The target is uroporphyrinogen-III synthase from Paracoccaceae.

Target sequence: MRMVPQSCAIPVLITRPEPQASRFAQDLQARYGPKVFPVLSPLLAPKMLYPAVPSGPFGSVILTSETGARAAAAMAEALPKRAYCVGDHTAEVATALGFDARSAAGDAAALLKLLLSARGDAPFLHLRGRETRGDIVQRLRDAEVAADEVILYAQEPQPLGSKALEILQGAGPVVAPLFSPRSATVFRQAVSQLPEHVKLSERLCLVALSPAVASAVGGDFARQIVTASAPTQTELFSAMDRFIFIA

Starting minibinder: MKVYPVLNRKEFEEVKAEAEDLIWQILFYILNGEKVDEDEAGWMYNTAKEIVDRLRSSLKLTKDEELKKEIAALLILAKAVKYFIENKFP

Co-folded model of the target and the binder:
Amino acid sequence: MRMVPQSCAIPVLITRPEPQASRFAQDLQARYGPKVFPVLSPLLAPKMLYPAVPSGPFGSVILTSETGARAAAAMAEALPKRAYCVGDHTAEVATALGFDARSAAGDAAALLKLLLSARGDAPFLHLRGRETRGDIVQRLRDAEVAADEVILYAQEPQPLGSKALEILQGAGPVVAPLFSPRSATVFRQAVSQLPEHVKLSERLCLVALSPAVASAVGGDFARQIVTASAPTQTELFSAMDRFIFIA
Amino acid sequence: MKVYPVLNRKEFEEVKAEAEDLIWQILFYILNGEKVDEDEAGWMYNTAKEIVDRLRSSLKLTKDEELKKEIAALLILAKAVKYFIENKFP
Repeated sequence: MRMVPQSCAIPVLITRPEPQASRFAQDLQARYGPKVFPVLSPLLAPKMLYPAVPSGPFGSVILTSETGARAAAAMAEALPKRAYCVGDHTAEVATALGFDARSAAGDAAALLKLLLSARGDAPFLHLRGRETRGDIVQRLRDAEVAADEVILYAQEPQPLGSKALEILQGAGPVVAPLFSPRSATVFRQAVSQLPEHVKLSERLCLVALSPAVASAVGGDFARQIVTASAPTQTELFSAMDRFIFIA
Repeated sequence: MKVYPVLNRKEFEEVKAEAEDLIWQILFYILNGEKVDEDEAGWMYNTAKEIVDRLRSSLKLTKDEELKKEIAALLILAKAVKYFIENKFP
């Protein structure tokens, strides 16, 4: 081991959803080495809903995400085995979970075309998230193809994890890169719940991927906020450098 | 069918900022080589669709000729963004 542990390693709070959070943590570690300590606390994650499912019979299901495929598998005994999937990854997950899956090879226009060519497998049931594209069933119905949908999960705000709370309520600098206005709004709300004595204005440095991210989080509670000069990870890291190499 | 109030200047600038952010996010995925997951793509599509619908409604109804021209220009961009998401993302 040639590296010496850093007693002043700077925690970097990563709030992207998985798997992007872990991927970014790997890249962060590769760039900064022992100068940083990644802390993962995704602020958005799927939460299972337990709705009433429309009565059948259905000929097949439509799956437009891995989360949708996993949610469908949890009720697979009540569902037909034939599954039409937006892309290859969703189809691979659905197949591994026991469906007879077919892929539209990657986009929503291709999926609609596939479903229309497969109208013999109607009625279709779209098992979807609240936030996923919600117009495929209406497009099928406009073409007089029987279809229905059910929202099985939602991408919901998550509380900050215990380690993230320790870091935010502790001492020393904290850096938090933010990637989307949606996550930034959740972050702002989460930190607003911290006890009054927590002084983020002395410790927290925010790095926004875009001006819209910066606007959504607002920087008045933080020590500093900077914005990447272009929408790339390279420029995000360039904006972070001042907080990691100077702190 | 939703009914959208006519955008004033401030509201138009907010819609413009939302559209520009979608472009930033698309560029991030393209330039970074990162795959967009299907739920994120759905969020982006629904946002683009809402922007298009709001701009289309205001284009028909606004009386401010300078704002009307800006709404028309942004509507063209918003339609292109929506089309890109629909045809390149899940």

Everything said here about binding comes from computed structures and outcomes, not from measurements.

## Step 1: Positions 39, 46 and 86

With D39Q, N46D and E86L, the modelled interface deteriorates. On the binder's second helix, D39 hydrogen-bonds to target Y153 and Q155, whereas glutamine only rests against target E131 and Q155. Binder N46 loses its hydrogen bonds to the target backbone, plausibly because aspartate cannot donate them. In the third helix, leucine gives up E86's salt bridge to target R139. The start remains the parent sequence.

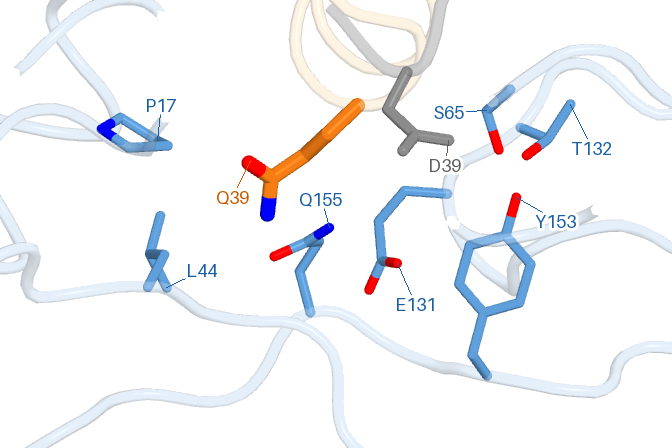
D39Q near target E131, Y153 and Q155, with the old side chain gray, the new one orange and target residues blue. Each close-up shows one of several predicted models, with close polar atoms joined by dashes; the text goes by what most predictions agree on, which may be fewer bonds.

## Step 2: Positions 31, 32 and 89

L31E, N32A and F89L improve the modelled interface. In the binder's first helix, glutamate lies against target T232 just as leucine did, while position 32 trades a hydrogen bond to target Q233 for a backbone bond to target R23. Near the binder's tail, L89 adds a backbone bond to target R133. The new bonds may help, but no mutation can take sole credit. This becomes the parent sequence.

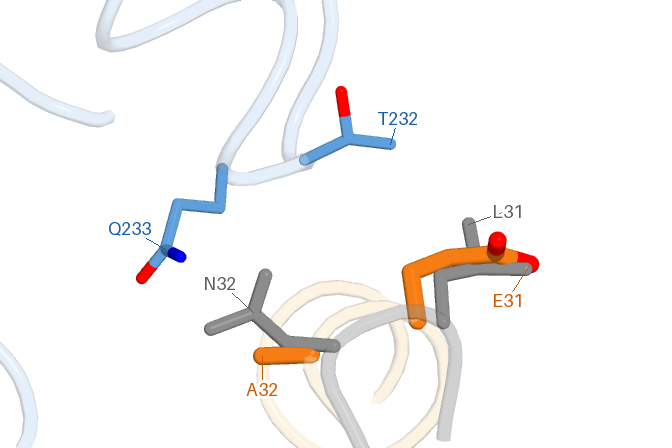
N32A and L31E beside target T232 and Q233.

## Step 3: Positions 28, 31 and 86

The modelled interface deteriorates under F28M, E31S and E86K. Binder F28, in the first helix, nestles among target F179, L209 and P231 through Q233; methionine keeps only L209. Serine hardly reaches target T232, and lysine switches the salt bridge from target R139 to D135. Losing the ring's broad packing is a likely cost, and we keep the parent sequence.

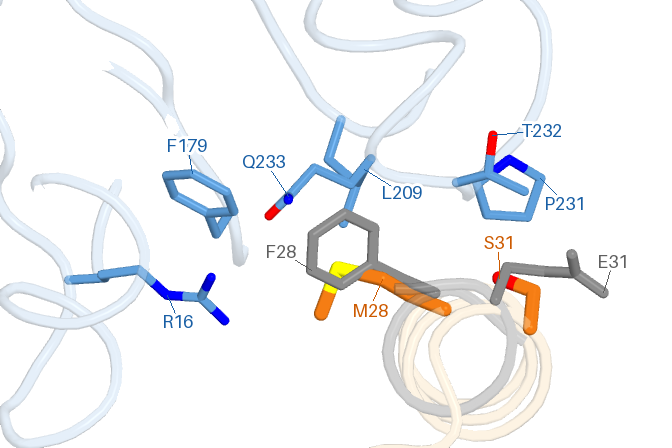
F28M and E31S with target F179, L209, P231 and T232.

## Step 4: Positions 24, 34 and 37

Next come W24Y, E34Y and D37Y, and the modelled interface deteriorates sharply. Binder W24 spreads across target S210, P211, A230 and P231, but the smaller tyrosine covers only P231. In the binder's loop, Y34 finds new hydrogen bonds but forfeits the salt bridge to target R16, and position 37 shifts from target P17 to P19. The new bonds seem poor compensation, and the variant is dropped.

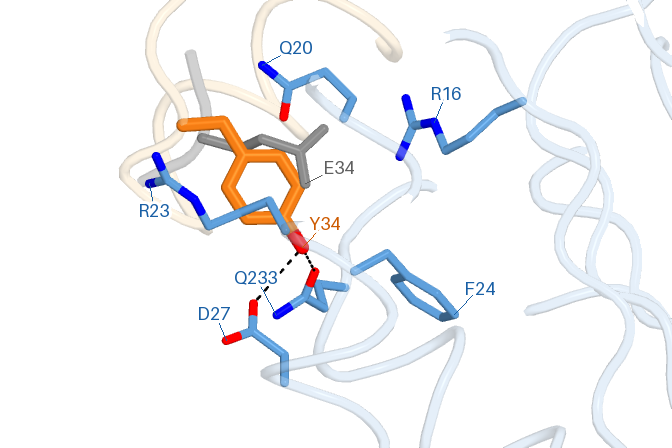
E34Y among target R16, Q20, R23, D27 and Q233.

## Step 5: Positions 24, 29 and 86

Combining W24M, Y29D and E86L makes the modelled interface deteriorate. Methionine only grazes target P231, again suggesting that this surface suits tryptophan's broad, flat ring. Binder position 29 has little contact either way, and leucine once more removes the bridge to target R139. The parent sequence stands.

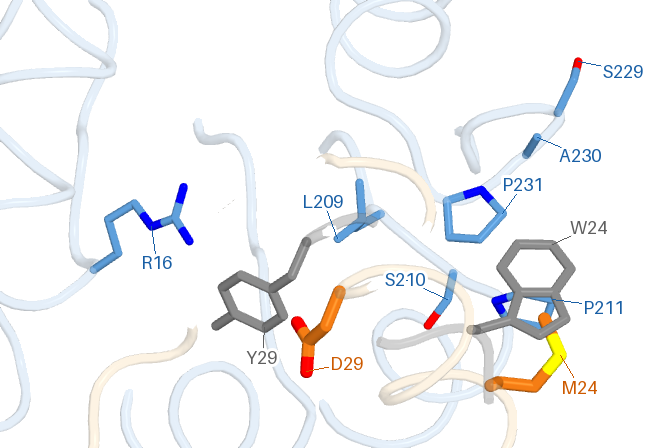
W24M and Y29D with target R16, S210, A230 and P231.

## Step 6: Positions 21, 86 and 87

D21V, E86W and N87H bring a large deterioration of the modelled interface. Valine still touches target P181 and A212 but cannot hydrogen-bond to S210. Binder H87 meets target A109, and W86 lies across target A108, R133, D135, I136 and R139, without the salt bridge. Wider contact may not replace a matched charge. We keep none of these mutations.

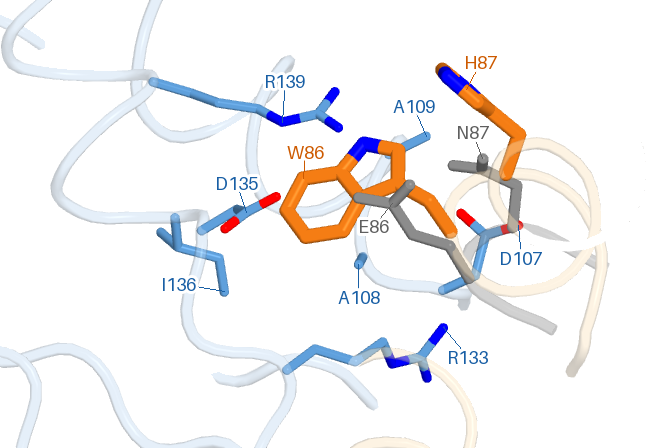
E86W and N87H near target A109, R133, D135 and R139.

## Step 7: Positions 28, 31 and 40

For F28Y, E31Q and E40M, the modelled interface deteriorates steeply. Tyrosine preserves the ring's contacts and adds a hydrogen bond to target Q233, glutamine stays on target T232, and binder position 40 remains peripheral. These contacts don't explain the result, although elsewhere binder E38 loses its salt bridge to target R133. The parent sequence is retained.

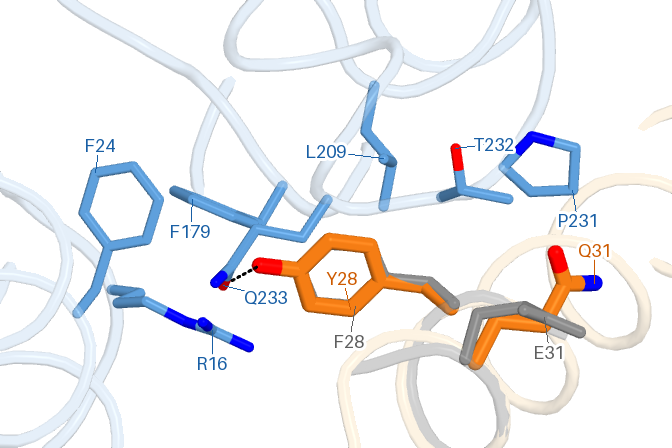
F28Y and E31Q with target F179, L209, T232 and Q233.

## Step 8: Positions 27, 28 and 89

The modelled interface deteriorates markedly with L27V, F28M and L89K. The shorter valine no longer reaches target P231, and methionine again holds only target L209, so the binder's first helix probably loses much of its hydrophobic grip. Binder K89 settles against target G106, giving up the backbone bond to R133. This variant is set aside.

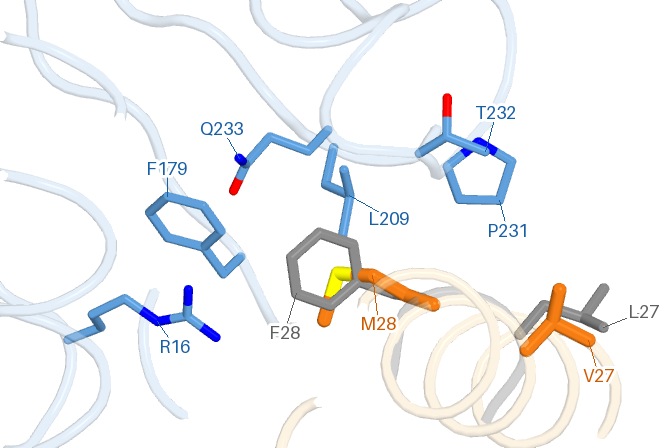
F28M and L27V around target F179, L209 and P231.

## Step 9: Positions 34, 38 and 42

After E34R, E38K and G42A, the modelled interface deteriorates drastically. No reliable binding arrangement emerges, so the new contacts are unknown. In the parent sequence, which we keep, binder E34 pairs with target R16 and binder E38 with target R133. Reversing both charges would be expected to turn attraction into repulsion, and the added methyl at binder position 42 might also crowd the target.

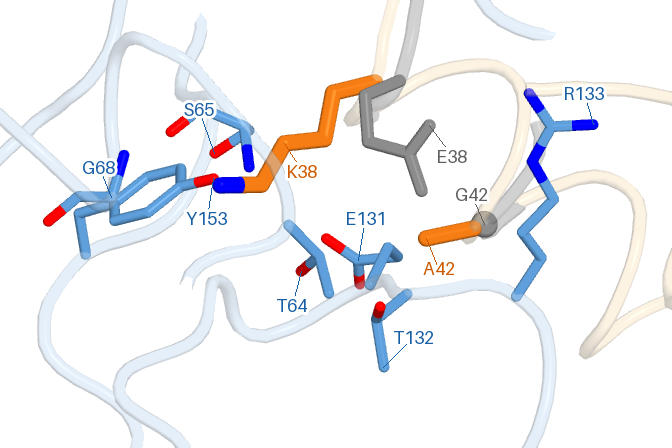
E38K and G42A, overlaid on the parent sequence's pose, near target S65, E131 and R133.

## Step 10: Positions 21, 29 and 43

With D21A, Y29A and W43L, the modelled interface improves greatly. Alanine 21 retains target P181 while giving up S210 and A212, and alanine 29 replaces a ring that scarcely met the target. On the second helix, leucine keeps tryptophan's contacts with target E131 and R182 and adds Q155. Binder F28 also gains target F24 and L236. Smaller side chains may let the helices seat better, though their contributions cannot be separated. This is the new parent sequence.

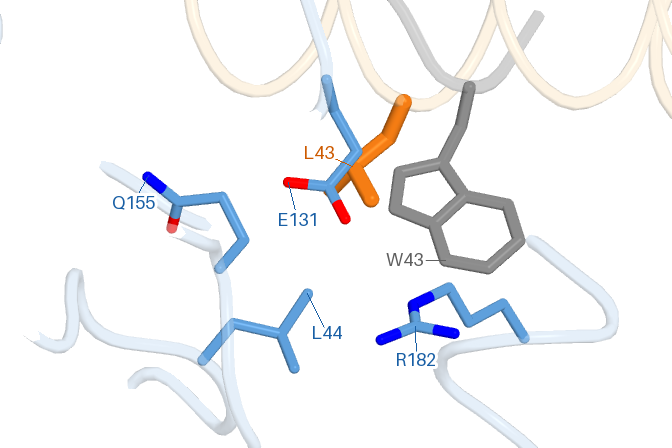
W43L among target L44, E131, Q155 and R182.

## Step 11: Positions 21, 35 and 85

A21M, K35D and I85V cause the modelled interface to deteriorate severely. Methionine regains target A212, but binder F28 loses target F24, so bulk at position 21 may shift the helix. Binder position 35 stays marginal, and V85 lacks isoleucine's backbone bond to target R133. We stay with the parent sequence.

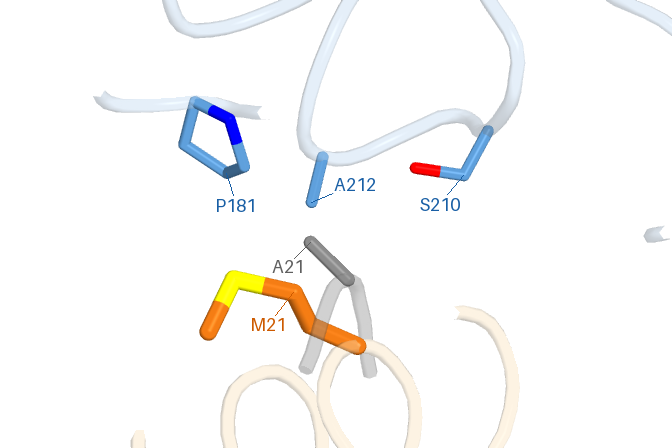
A21M beside target P181, S210 and A212.

## Step 12: Positions 37, 38 and 89

Under D37Y, E38I and L89S, the modelled interface deteriorates. Binder position 37 loses its backbone bond to target Q20, and isoleucine cannot form E38's salt bridge to target R133. Serine 89 bonds to the backbone of target G106 in place of R133. A weaker hold on that arginine is a plausible cause, and the mutations are discarded.

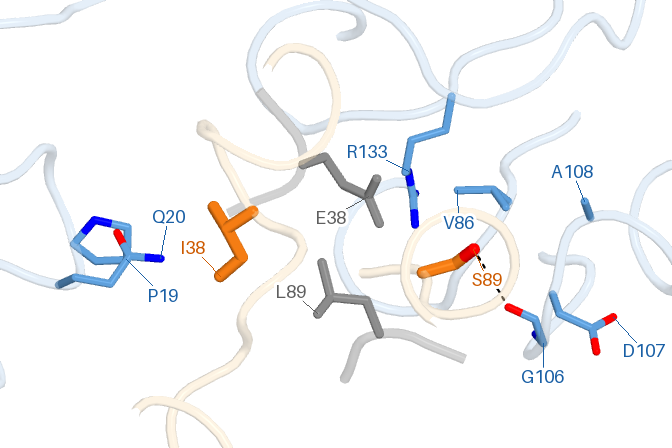
E38I and L89S with target P19, Q20, G106 and R133.

## Step 13: Positions 31, 34 and 40

E31L, E34Q and E40K make the modelled interface deteriorate substantially. Leucine still meets target T232, but binder position 40 leaves target P17. Glutamine, similar to glutamate in size but neutral, loses binder E34's bridges to target R16 and R23, which suggests that the charge matters. The parent sequence carries on.

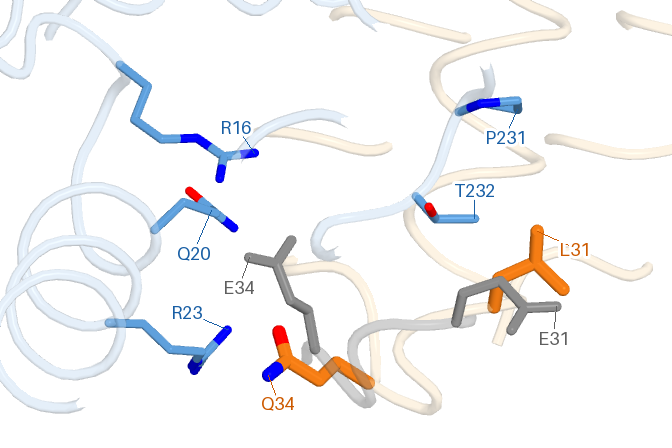
E34Q and E31L near target R16, R23 and T232.

## Step 14: Positions 28, 87 and 89

The modelled interface deteriorates with F28M, N87V and L89I. This time methionine keeps target F179, L209 and Q233, but misses F24, T232 and L236, again covering less than the ring. Binder position 87 remains at the edge, and I89 loses the backbone bond to target R133. Nothing is carried forward.

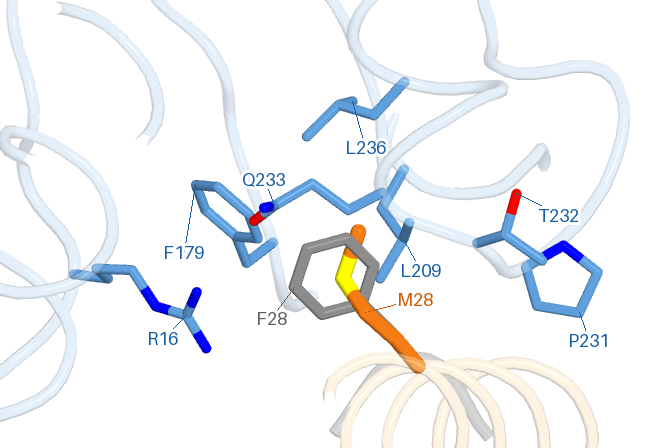
F28M among target F179, L209, Q233 and L236.

## Step 15: Positions 17, 31 and 34

Introducing A17D, E31A and E34D leads the modelled interface to deteriorate. Binder position 17 still only brushes target A212, and alanine 31 stays on target T232. Aspartate 34 keeps the negative charge yet makes no lasting contact, probably because it is too short to reach the target's arginines. The parent sequence holds.

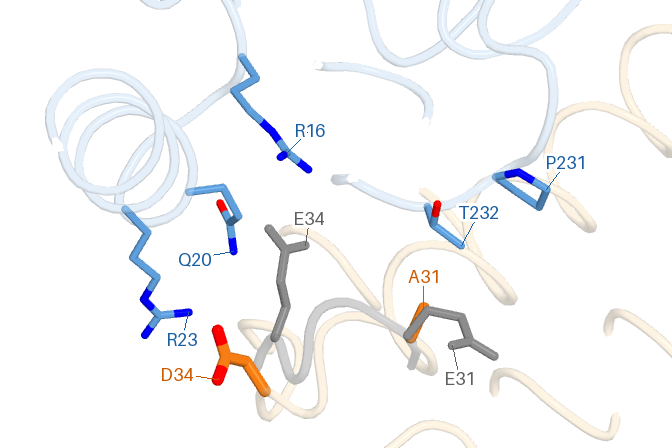
E31A and E34D with target R16, R23 and T232.

## Step 16: Positions 17, 38 and 43

With A17K, E38Q and L43F, the modelled interface deteriorates. Lysine hardly engages the target, and glutamine keeps target S65 but not the bridge to R133. Phenylalanine, like tryptophan before it, misses target Q155, hinting that leucine fits better than a ring. The parent sequence is unchanged.

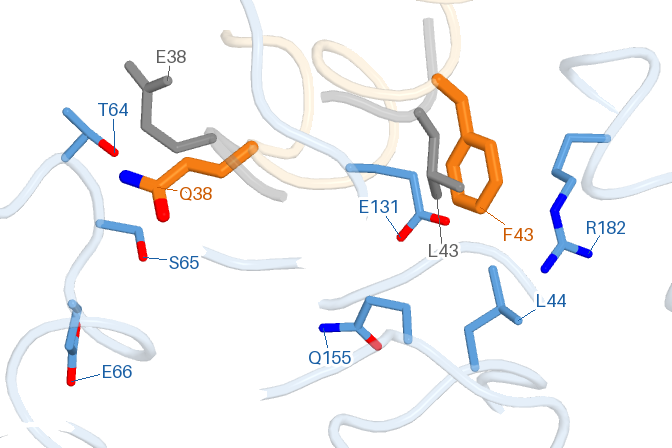
E38Q and L43F near target S65, E131, Q155 and R182.

## The resulting binder

The best design comes from step 10 and carries D21A, Y29A, L31E, N32A, W43L and F89L. Its modelled interface is confidently predicted and greatly improved over the start.

Final sequence: MKVYPVLNRKEFEEVKAEAEALIWQILFAIEAGEKVDEDEAGLMYNTAKEIVDRLRSSLKLTKDEELKKEIAALLILAKAVKYFIENKLP

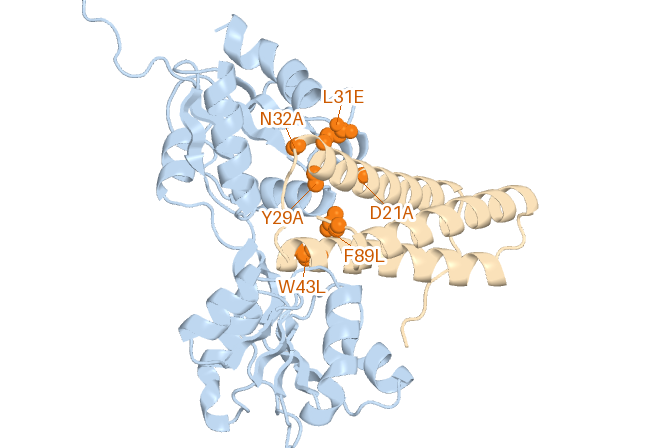
The final complex, with the target pale blue, the binder pale orange and side chains that differ from the start as orange spheres.

Since mutations always come in groups, the preferences of single positions are inferences. On the binder's first helix, the predictions favor large hydrophobic residues, W24, L27 and F28, gathered around target P231, with F28 also reaching target F179 and L209. They favor a small alanine at 21 against target P181 and, more tentatively, glutamate at 31. On the second helix, they favor leucine at 43 and a D39 that hydrogen-bonds to target Y153 and Q155.

The target's arginines appear to want glutamates: binder E34 for R16 and R23, E38 for R133, and E86 for R139. Backbone bonds from binder I85 and L89 further hold target R133. The predictions disfavor neutralizing or reversing those charges, shortening E34, replacing the rings at 24 and 28, and adding bulk at 21 or 43.